How can a small antibody domain grip a surface where greasy side chains and bare stretches of glycine backbone lie among charged groups, most of them acidic? It has to cover the nonpolar parts closely without stranding the polar ones away from water. That was the problem posed to a nanobody (VHH) by a site on a peptidyl-prolyl cis-trans isomerase from Prolixibacteraceae.

Target sequence: MKKILKGMFVLISAVGFFACSDGIDYEKLRRNELALLDEYIAAKHPGAEETKSGLYYFNEPGTGEGDTIKLGDEVQIYYATWVLKRNEDKELDSVLVDQSSGYLSGHRYEPLEFIAGAGGTIAGLEEGVTYMQPGTKSRLVINSELAYGQSGSGGVGMFQTVLMEVEIYKVIPLEVPEEE

Starting nanobody: QVQLVESGGGLVQAGGSLRLSCAASGRTENIKIMGWYRQAPGKQRELVAAITLTGLIDYGDFVKGRFTISRGNAKNTVYLQMNSLSVEDTAVYYCAAFEYVRGGFGSPPSGRTVYWGQGTQVTVSS

Modelled complex:
């Protein structure tokens, strides 16, 4: 006779829940997100390490020239964004929630424009582009703390990890004053 | 609309250290990035370090861990700690502040505006 006991610490809560809160267990949602993220990385990117912020990025090798994008540069990208989730059978899945116009159909219409580091897009994307060079492509795995957080946005719910494919179309570096 | 005041430059021996300061004043509510650039005679101005409101930092390749940028408590002041200085670090060091103003309803964001300080001389002697 064999029993497998999972070493799970029991959190004893002295707090009785009233129905007067919104009834959402945010800690559980966050734990579920991180477990799903760990499963995704183990399955799709075994051995990958996150940056200090918790970002995963995967640049395509040998495609870039010049310096990496700097804070303050104007950046134009083509992209697609998926939400990481489980399907009805509890398997890893992803759902497309955004893209630059026509991107997944092979079109490159109007790019997304932003200033790197100015706070105009999610933190994971702002960090991710600083590892990229003009004309390169990368994949980002961005936990909710670096994306849309507890609130979510559009097709992204509370505490959901997003996956991005990012292609750098154009970089306009800061114009510096010439020596007099 | 934005004024930058630098301080802390001067003459130092090779291997020495300096700490630069820059304070922004005026209409600073839309300053999103602050940093330091340098320009040696006959050279183009180049990035030394930049920092965002969220603490994302970028360094010029030549820094190689010798310099550290940080932001003051008021978020409108930046510091550059420069260690292990060499003669090649001799330059005028400029504070820069990047203003980013969102466009009006339904419009794309406004362009980027950069404010520059007057510069502070750093001279490293052998």
């Amino acid at each position: 006779m064999k029993k497998i006991l999972k070493g799970m610490f029991v959190l004893i809560s002295a707090v009785g829940f009233f129905a007067c809160s919104d009834g959402i267990d945010y800690e559980k949602l966050r734990r579920n997100e991180l477990a799903l993220l760990d499963e995704y990385i183990a399955a799709k990117h075994p051995g990958a390490e996150e940056t200090k912020s918790g970002l995963y990025y995967f640049n395509e090798p040998g495609t870039g020239e010049g310096d990496t994008i700097k804070l303050g540069d104007e950046v134009q990208i083509y992209y697609a964004t998926w939400v990481l989730k489980r399907n009805e059978d509890k398997e890893l899945d992803s759902v497309l929630v955004d893209q630059s116009s026509g991107y997944l159909s092979g079109h490159r219409y109007e790019p997304l424009e932003f200033i790197a580091g100015a706070g105009g897009t999610i933190a994971g994307l702002e960090e991710g582009v600083t590892y990229m060079q003009p004309g390169t492509k990368s994949r980002l795995v961005i936990n909710s703390e670096l994306a849309y957080g507890q609130s979510g946005s559009g097709g992204v719910g509370m505490f959901q990890t997003v996956l991005m494919e990012v292609e750098i179309y154009k970089v306009i570096p800061l114009e510096v004053p010439e020596e007099e | 609309q934005v004024q930058l005041v630098e301080s802390g430059g001067g003459l130092v021996q090779a291997g020495g250290s300096l700490r630069l300061s820059c304070a922004a004043s005026g209409r600073t509510e839309n300053i999103k990035i602050m940093g330091w650039y340098r320009q040696a005679p006959g050279k183009q101005r180049e990035l030394v370090a930049a920092i965002t409101l969220t603490g994302l930092i970028d360094y010029g390749d030549f820094v190689k861990g010798r310099f550290t940028i940080s932001r003051g408590n008021a978020k409108n002041t930046v510091y550059l700690q420069m260690n292990s200085l060499s003669v090649e670090d001799t330059a005028v060091y400029y504070c820069a502040a990047f203003e980013y103003v969102r466009g009006g309803f339904g419009s794309p964001p406004s362009g980027r505006t950069v404010y520059w300080g007057q510069g502070t001389q750093v001279t490293v002697s052998s």

All structures and outcomes here were computed, and none was tested at the bench. Residues are numbered sequentially along each chain, not by an antibody convention. Each mutant was made from the current lead, the best binder up to that point.

The mutant with phenylalanine in place of Ala50, in CDR2, was built from the starting design and was predicted to be much the weaker binder. Alanine's methyl group had rested against target Leu71, whereas the mutant could not be placed on the target reliably. A benzyl group probably needed more room than this spot offered.

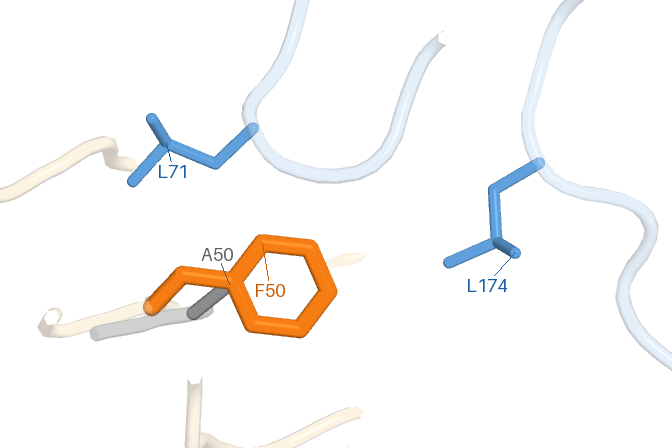
Phenylalanine (orange) in place of binder Ala50 (gray), with target Leu71 and Leu174 (blue). The close-ups each come from a single predicted structure, whose polar contacts are dashed; only those that persist from model to model count as bonds in the text.

With isoleucine in place of Ala50, predicted affinity went down sharply. Again no trustworthy complex emerged. Isoleucine is ordinarily a good partner for leucine, so the poor showing of both an aromatic and an aliphatic replacement suggested that size was the obstacle beside target Leu71. Alanine stayed.

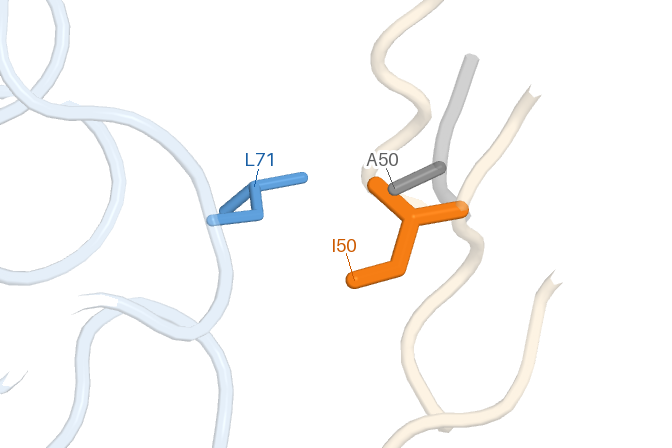
Isoleucine in place of binder Ala50, with target Leu71.

Modelled binding with isoleucine in place of Thr52, also in CDR2, deteriorated severely. Threonine had lain against target Leu71 and Gly117, and without it the binding arrangement became uncertain. Both side chains branch at the beta carbon, so the extra bulk or the missing hydroxyl may have been responsible.

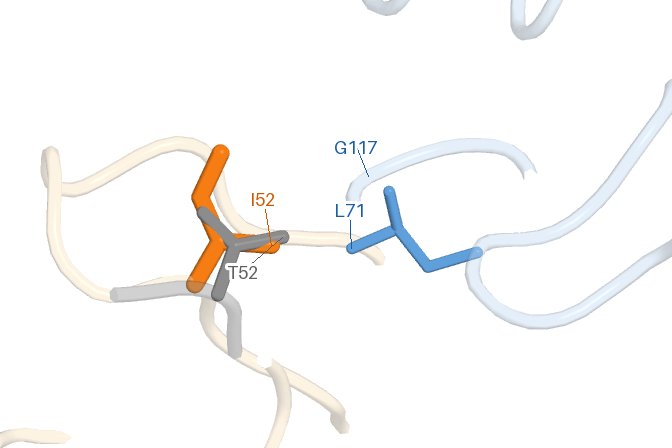
Isoleucine in place of binder Thr52, with target Leu71 and Gly117.

With threonine in place of Pro109, in CDR3, predicted engagement of the target intensified. Proline had made no consistent contact, but threonine settled against Glu74 on a target strand. A small polar side chain is a reasonable neighbour for glutamate, and removing proline's ring may also have let the loop adjust. This mutant became the current lead.

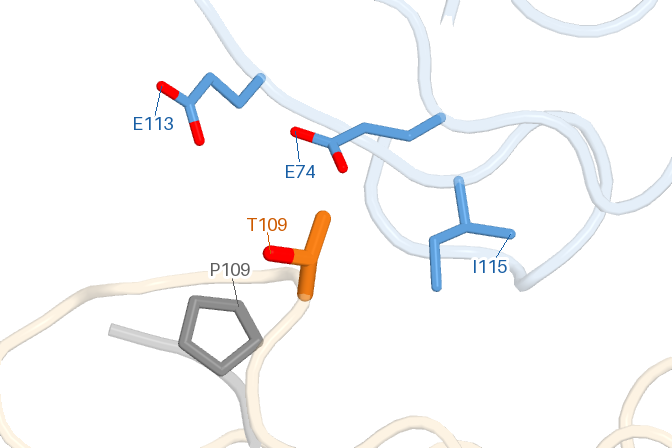
Threonine in place of binder Pro109, with the earlier binder overlaid on the new pose and target Glu74, Glu113 and Ile115 drawn.

The binder bearing asparagine in place of Ile33, in CDR1, was predicted to underperform the current lead by a wide margin. Isoleucine had covered target Leu71 and Gly117, and the mutant found no dependable seat. An amide wants hydrogen-bond partners that a leucine side chain cannot supply, which plausibly contributed to the loss.

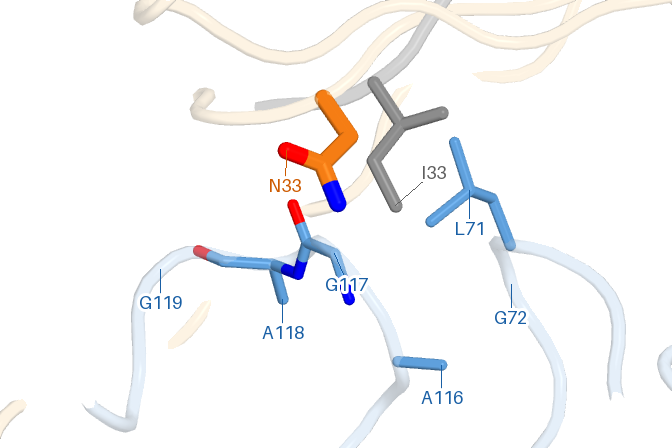
Asparagine in place of binder Ile33, with target Leu71, Gly117 and their neighbours.

The mutant with leucine in place of Lys32, in CDR1, came out as a far weaker binder in the prediction. Lysine had leaned on target Ala118, with no salt bridge evident. Leucine might seem a natural partner for alanine, yet its complex was too uncertain to interpret. Lysine's flexible chain, or its positive charge near an acidic target, may have mattered.

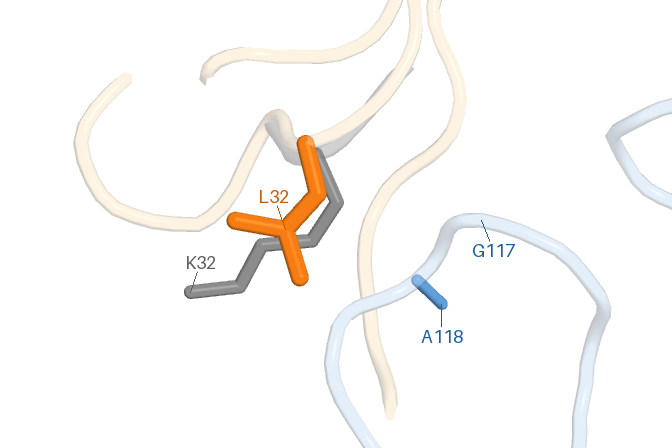
Leucine in place of binder Lys32, with target Gly117 and Ala118.

With valine in place of Ile33, computed affinity fell steeply. The packing against target Leu71 and Gly117 gave way to an ill-defined complex. Valine keeps isoleucine's nonpolar character and beta branch but is one carbon smaller, so greasiness alone seemed insufficient here. Reach probably counted too.

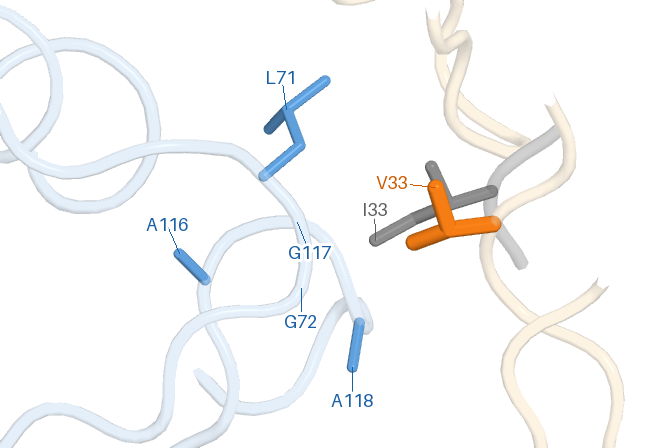
Valine in place of binder Ile33, with target Leu71, Gly72 and Ala116 through Ala118.

Predicted binding deteriorated with methionine in place of Tyr100, in CDR3. Tyrosine had spanned target Ile115 and Ala118, while methionine met only Ala118. A flexible chain pays an entropic price for being held still, and this one may have gained too little packing in return. The current lead kept its tyrosine.

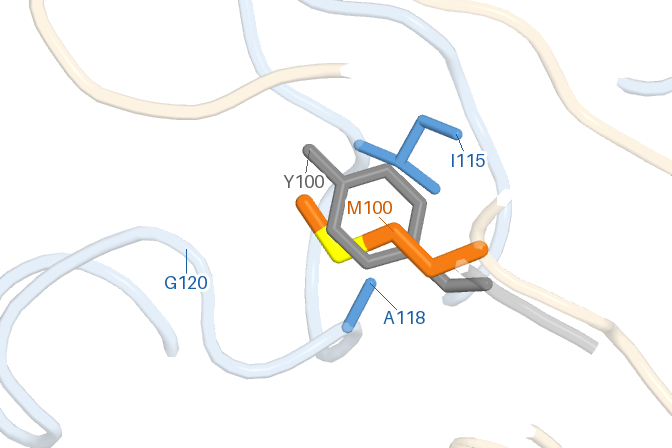
Methionine in place of binder Tyr100, with target Ile115, Ala118 and Gly120.

With serine in place of Thr54, in CDR2, modelled engagement persisted essentially unchanged. Neither residue stayed in contact with the target, so losing a methyl group presumably took nothing from the interface. Belonging to a CDR does not by itself make a residue part of the binding surface. The replacement was not carried forward.

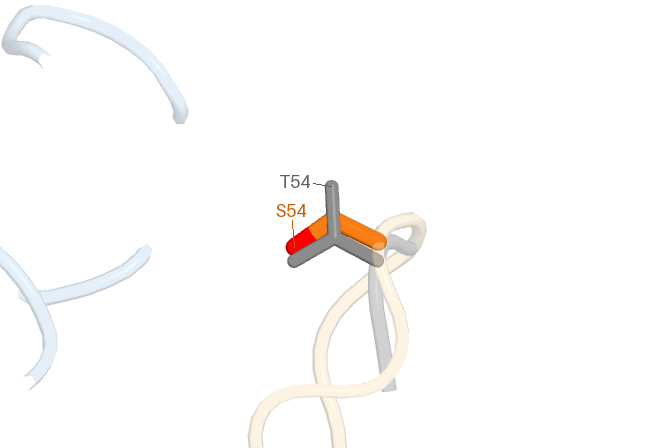
Serine in place of binder Thr54, with no target residue near enough to draw.

The binder bearing serine in place of Phe105, in CDR3, outperformed the current lead in the prediction. Neither side chain touched the target consistently, so the contacts did not explain the gain. Trading a large hydrophobic ring for a small polar group may have altered the loop's preferred shape. Ser105 joined Thr109 in the current lead.

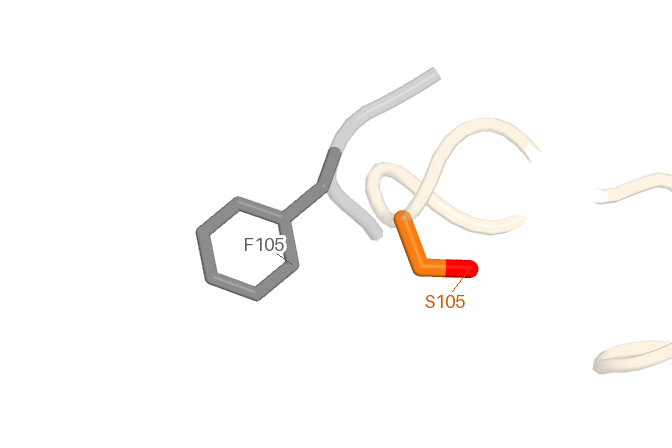
Serine in place of binder Phe105, with no target residue close enough to show.

The mutant with tyrosine in place of Ser110, in CDR3, was built on that lead and was predicted to be the weaker binder. Serine had had no regular partner, and tyrosine only grazed target Glu113. Meanwhile binder Pro108 lost its contact with Glu113, and binder Thr109 came away from target Glu74. The bulky ring seemed to have shifted the loop at its neighbours' expense, and it was not kept.

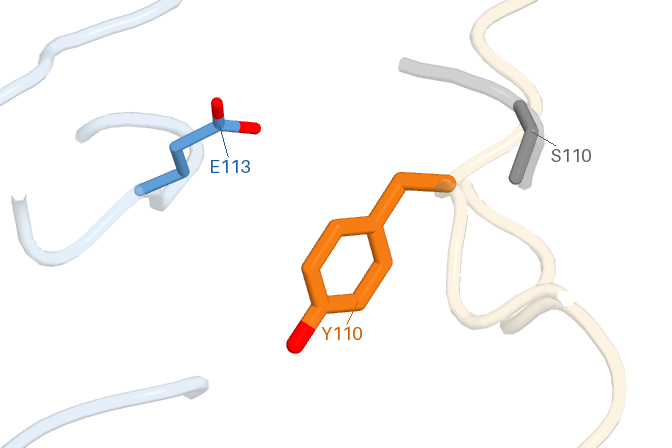
Tyrosine in place of binder Ser110, with target Glu113.

With leucine in place of Ile33, expected affinity went down, though less than with asparagine or valine. Leucine still reached target Leu71 and Gly117. Elsewhere, binder Tyr37 lost target Val176, and binder Tyr100 exchanged target Ile115 for Gly120. Keeping the volume while moving the branch apparently nudged the wider interface. Together, the three replacements suggested that this position needed isoleucine's shape as well as its size and hydrophobicity.

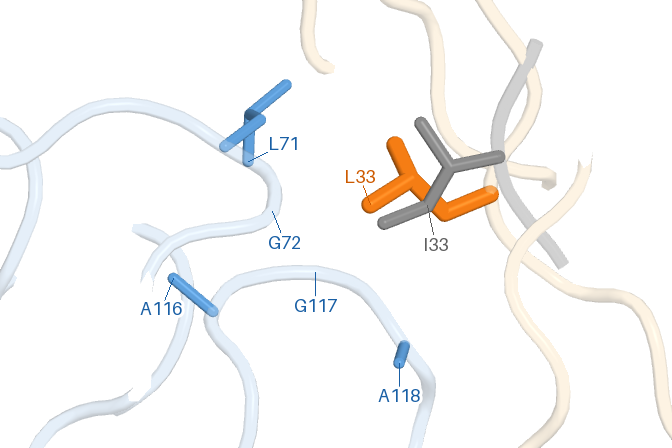
Leucine in place of binder Ile33, with target Leu71, Gly72 and Ala116 through Ala118.

Computed binding with glycine in place of Leu56, in CDR2, deteriorated greatly. Leucine had bridged target Leu71 and the helical residues Glu126 and Glu127. Glycine merely brushed Leu71, and binder Arg112 also parted from target Ile115. Removing the side chain probably uncovered one flank of Leu71 and may have loosened the binder's loop. Leucine was retained.

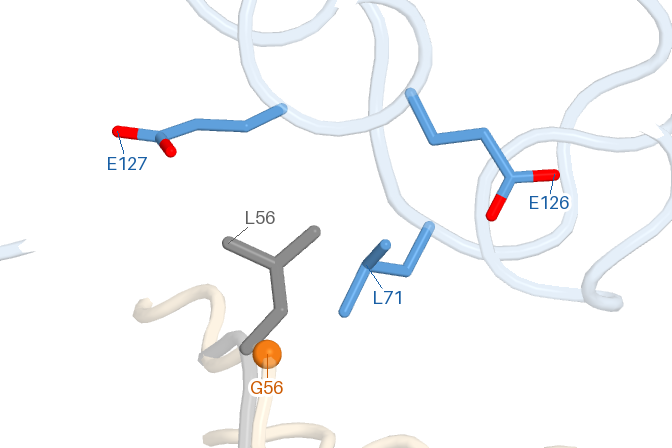
Glycine in place of binder Leu56, with target Leu71, Glu126 and Glu127.

With leucine in place of Tyr59, in CDR2, predicted engagement stayed about the same. Tyrosine's glancing contact with target Lys70 disappeared, as did a salt bridge between binder Asp61 and that lysine. Surface ion pairs compete with water and often contribute little, which could explain the indifference. The current lead was left as it was.

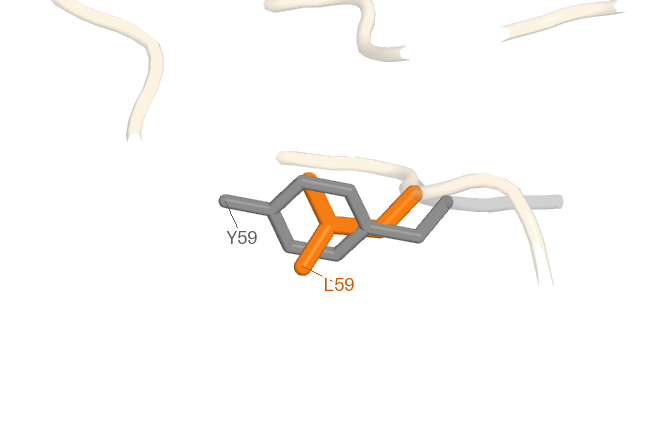
Leucine in place of binder Tyr59, with no target residue within drawing range.

The binder bearing valine in place of Tyr100 was predicted to outperform the current lead. Valine kept the contact with target Ala118 and gave up Ile115, just as methionine had, so those contacts could not explain the opposite outcomes. A compact, beta-branched side chain may have fitted more neatly or steadied CDR3. However, methionine had been tried before Ser105 was present, so the comparison was imperfect. Valine was kept.

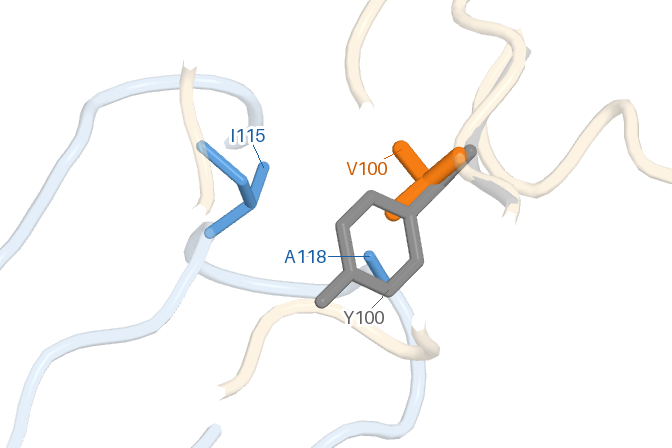
Valine in place of binder Tyr100, with target Ile115 and Ala118.

The best design overall thus carried valine in place of Tyr100, serine in place of Phe105 and threonine in place of Pro109, all in CDR3. It was predicted to bind far better than the starting nanobody, and its interface was modelled with confidence.

Final nanobody: QVQLVESGGGLVQAGGSLRLSCAASGRTENIKIMGWYRQAPGKQRELVAAITLTGLIDYGDFVKGRFTISRGNAKNTVYLQMNSLSVEDTAVYYCAAFEVVRGGSGSPTSGRTVYWGQGTQVTVSS

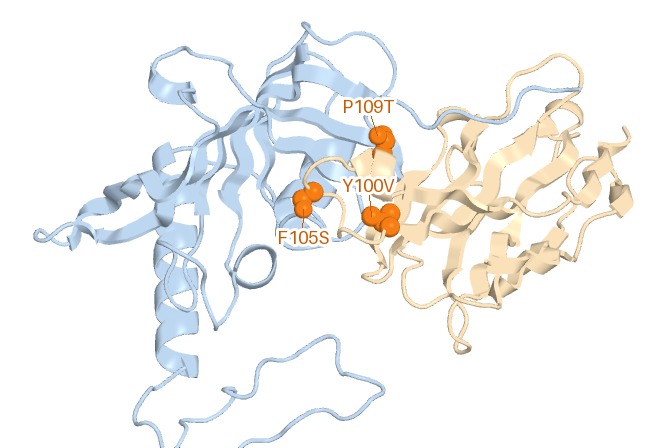
The whole final complex, with the target pale blue, the binder pale orange and the side chains that differ from the start as orange spheres.

Above all, the predictions favored a close fit around target Leu71 and Gly117. On the binder, that meant a tiny side chain at position 50, threonine at 52, isoleucine at 33 and leucine's nonpolar reach at 56, with Lys32 beside target Ala118. Binder Asp58 added a hydrogen bond to the backbone of Leu71, and binder Arg112 made one to that of target Gly72. Binder Phe98 and the framework residues Tyr37, Arg45 and Trp116 together covered target Leu174, Val176 and Pro177. These supporting residues were never replaced, so their individual worth remained untested.

In CDR3, the predictions favored compact valine at 100 against target Ala118, small polar serine at 105, and threonine at 109 against target Glu74, with binder Pro108 lying along target Glu113 to Ile115. They argued against adding bulk at binder positions 50, 52 or 110, shortening or reshaping Ile33, trading Lys32 for leucine, stripping the side chain from Leu56, or putting flexible methionine at 100. The favored binder left the snug fit around target Leu71 intact and made its adjustments in CDR3.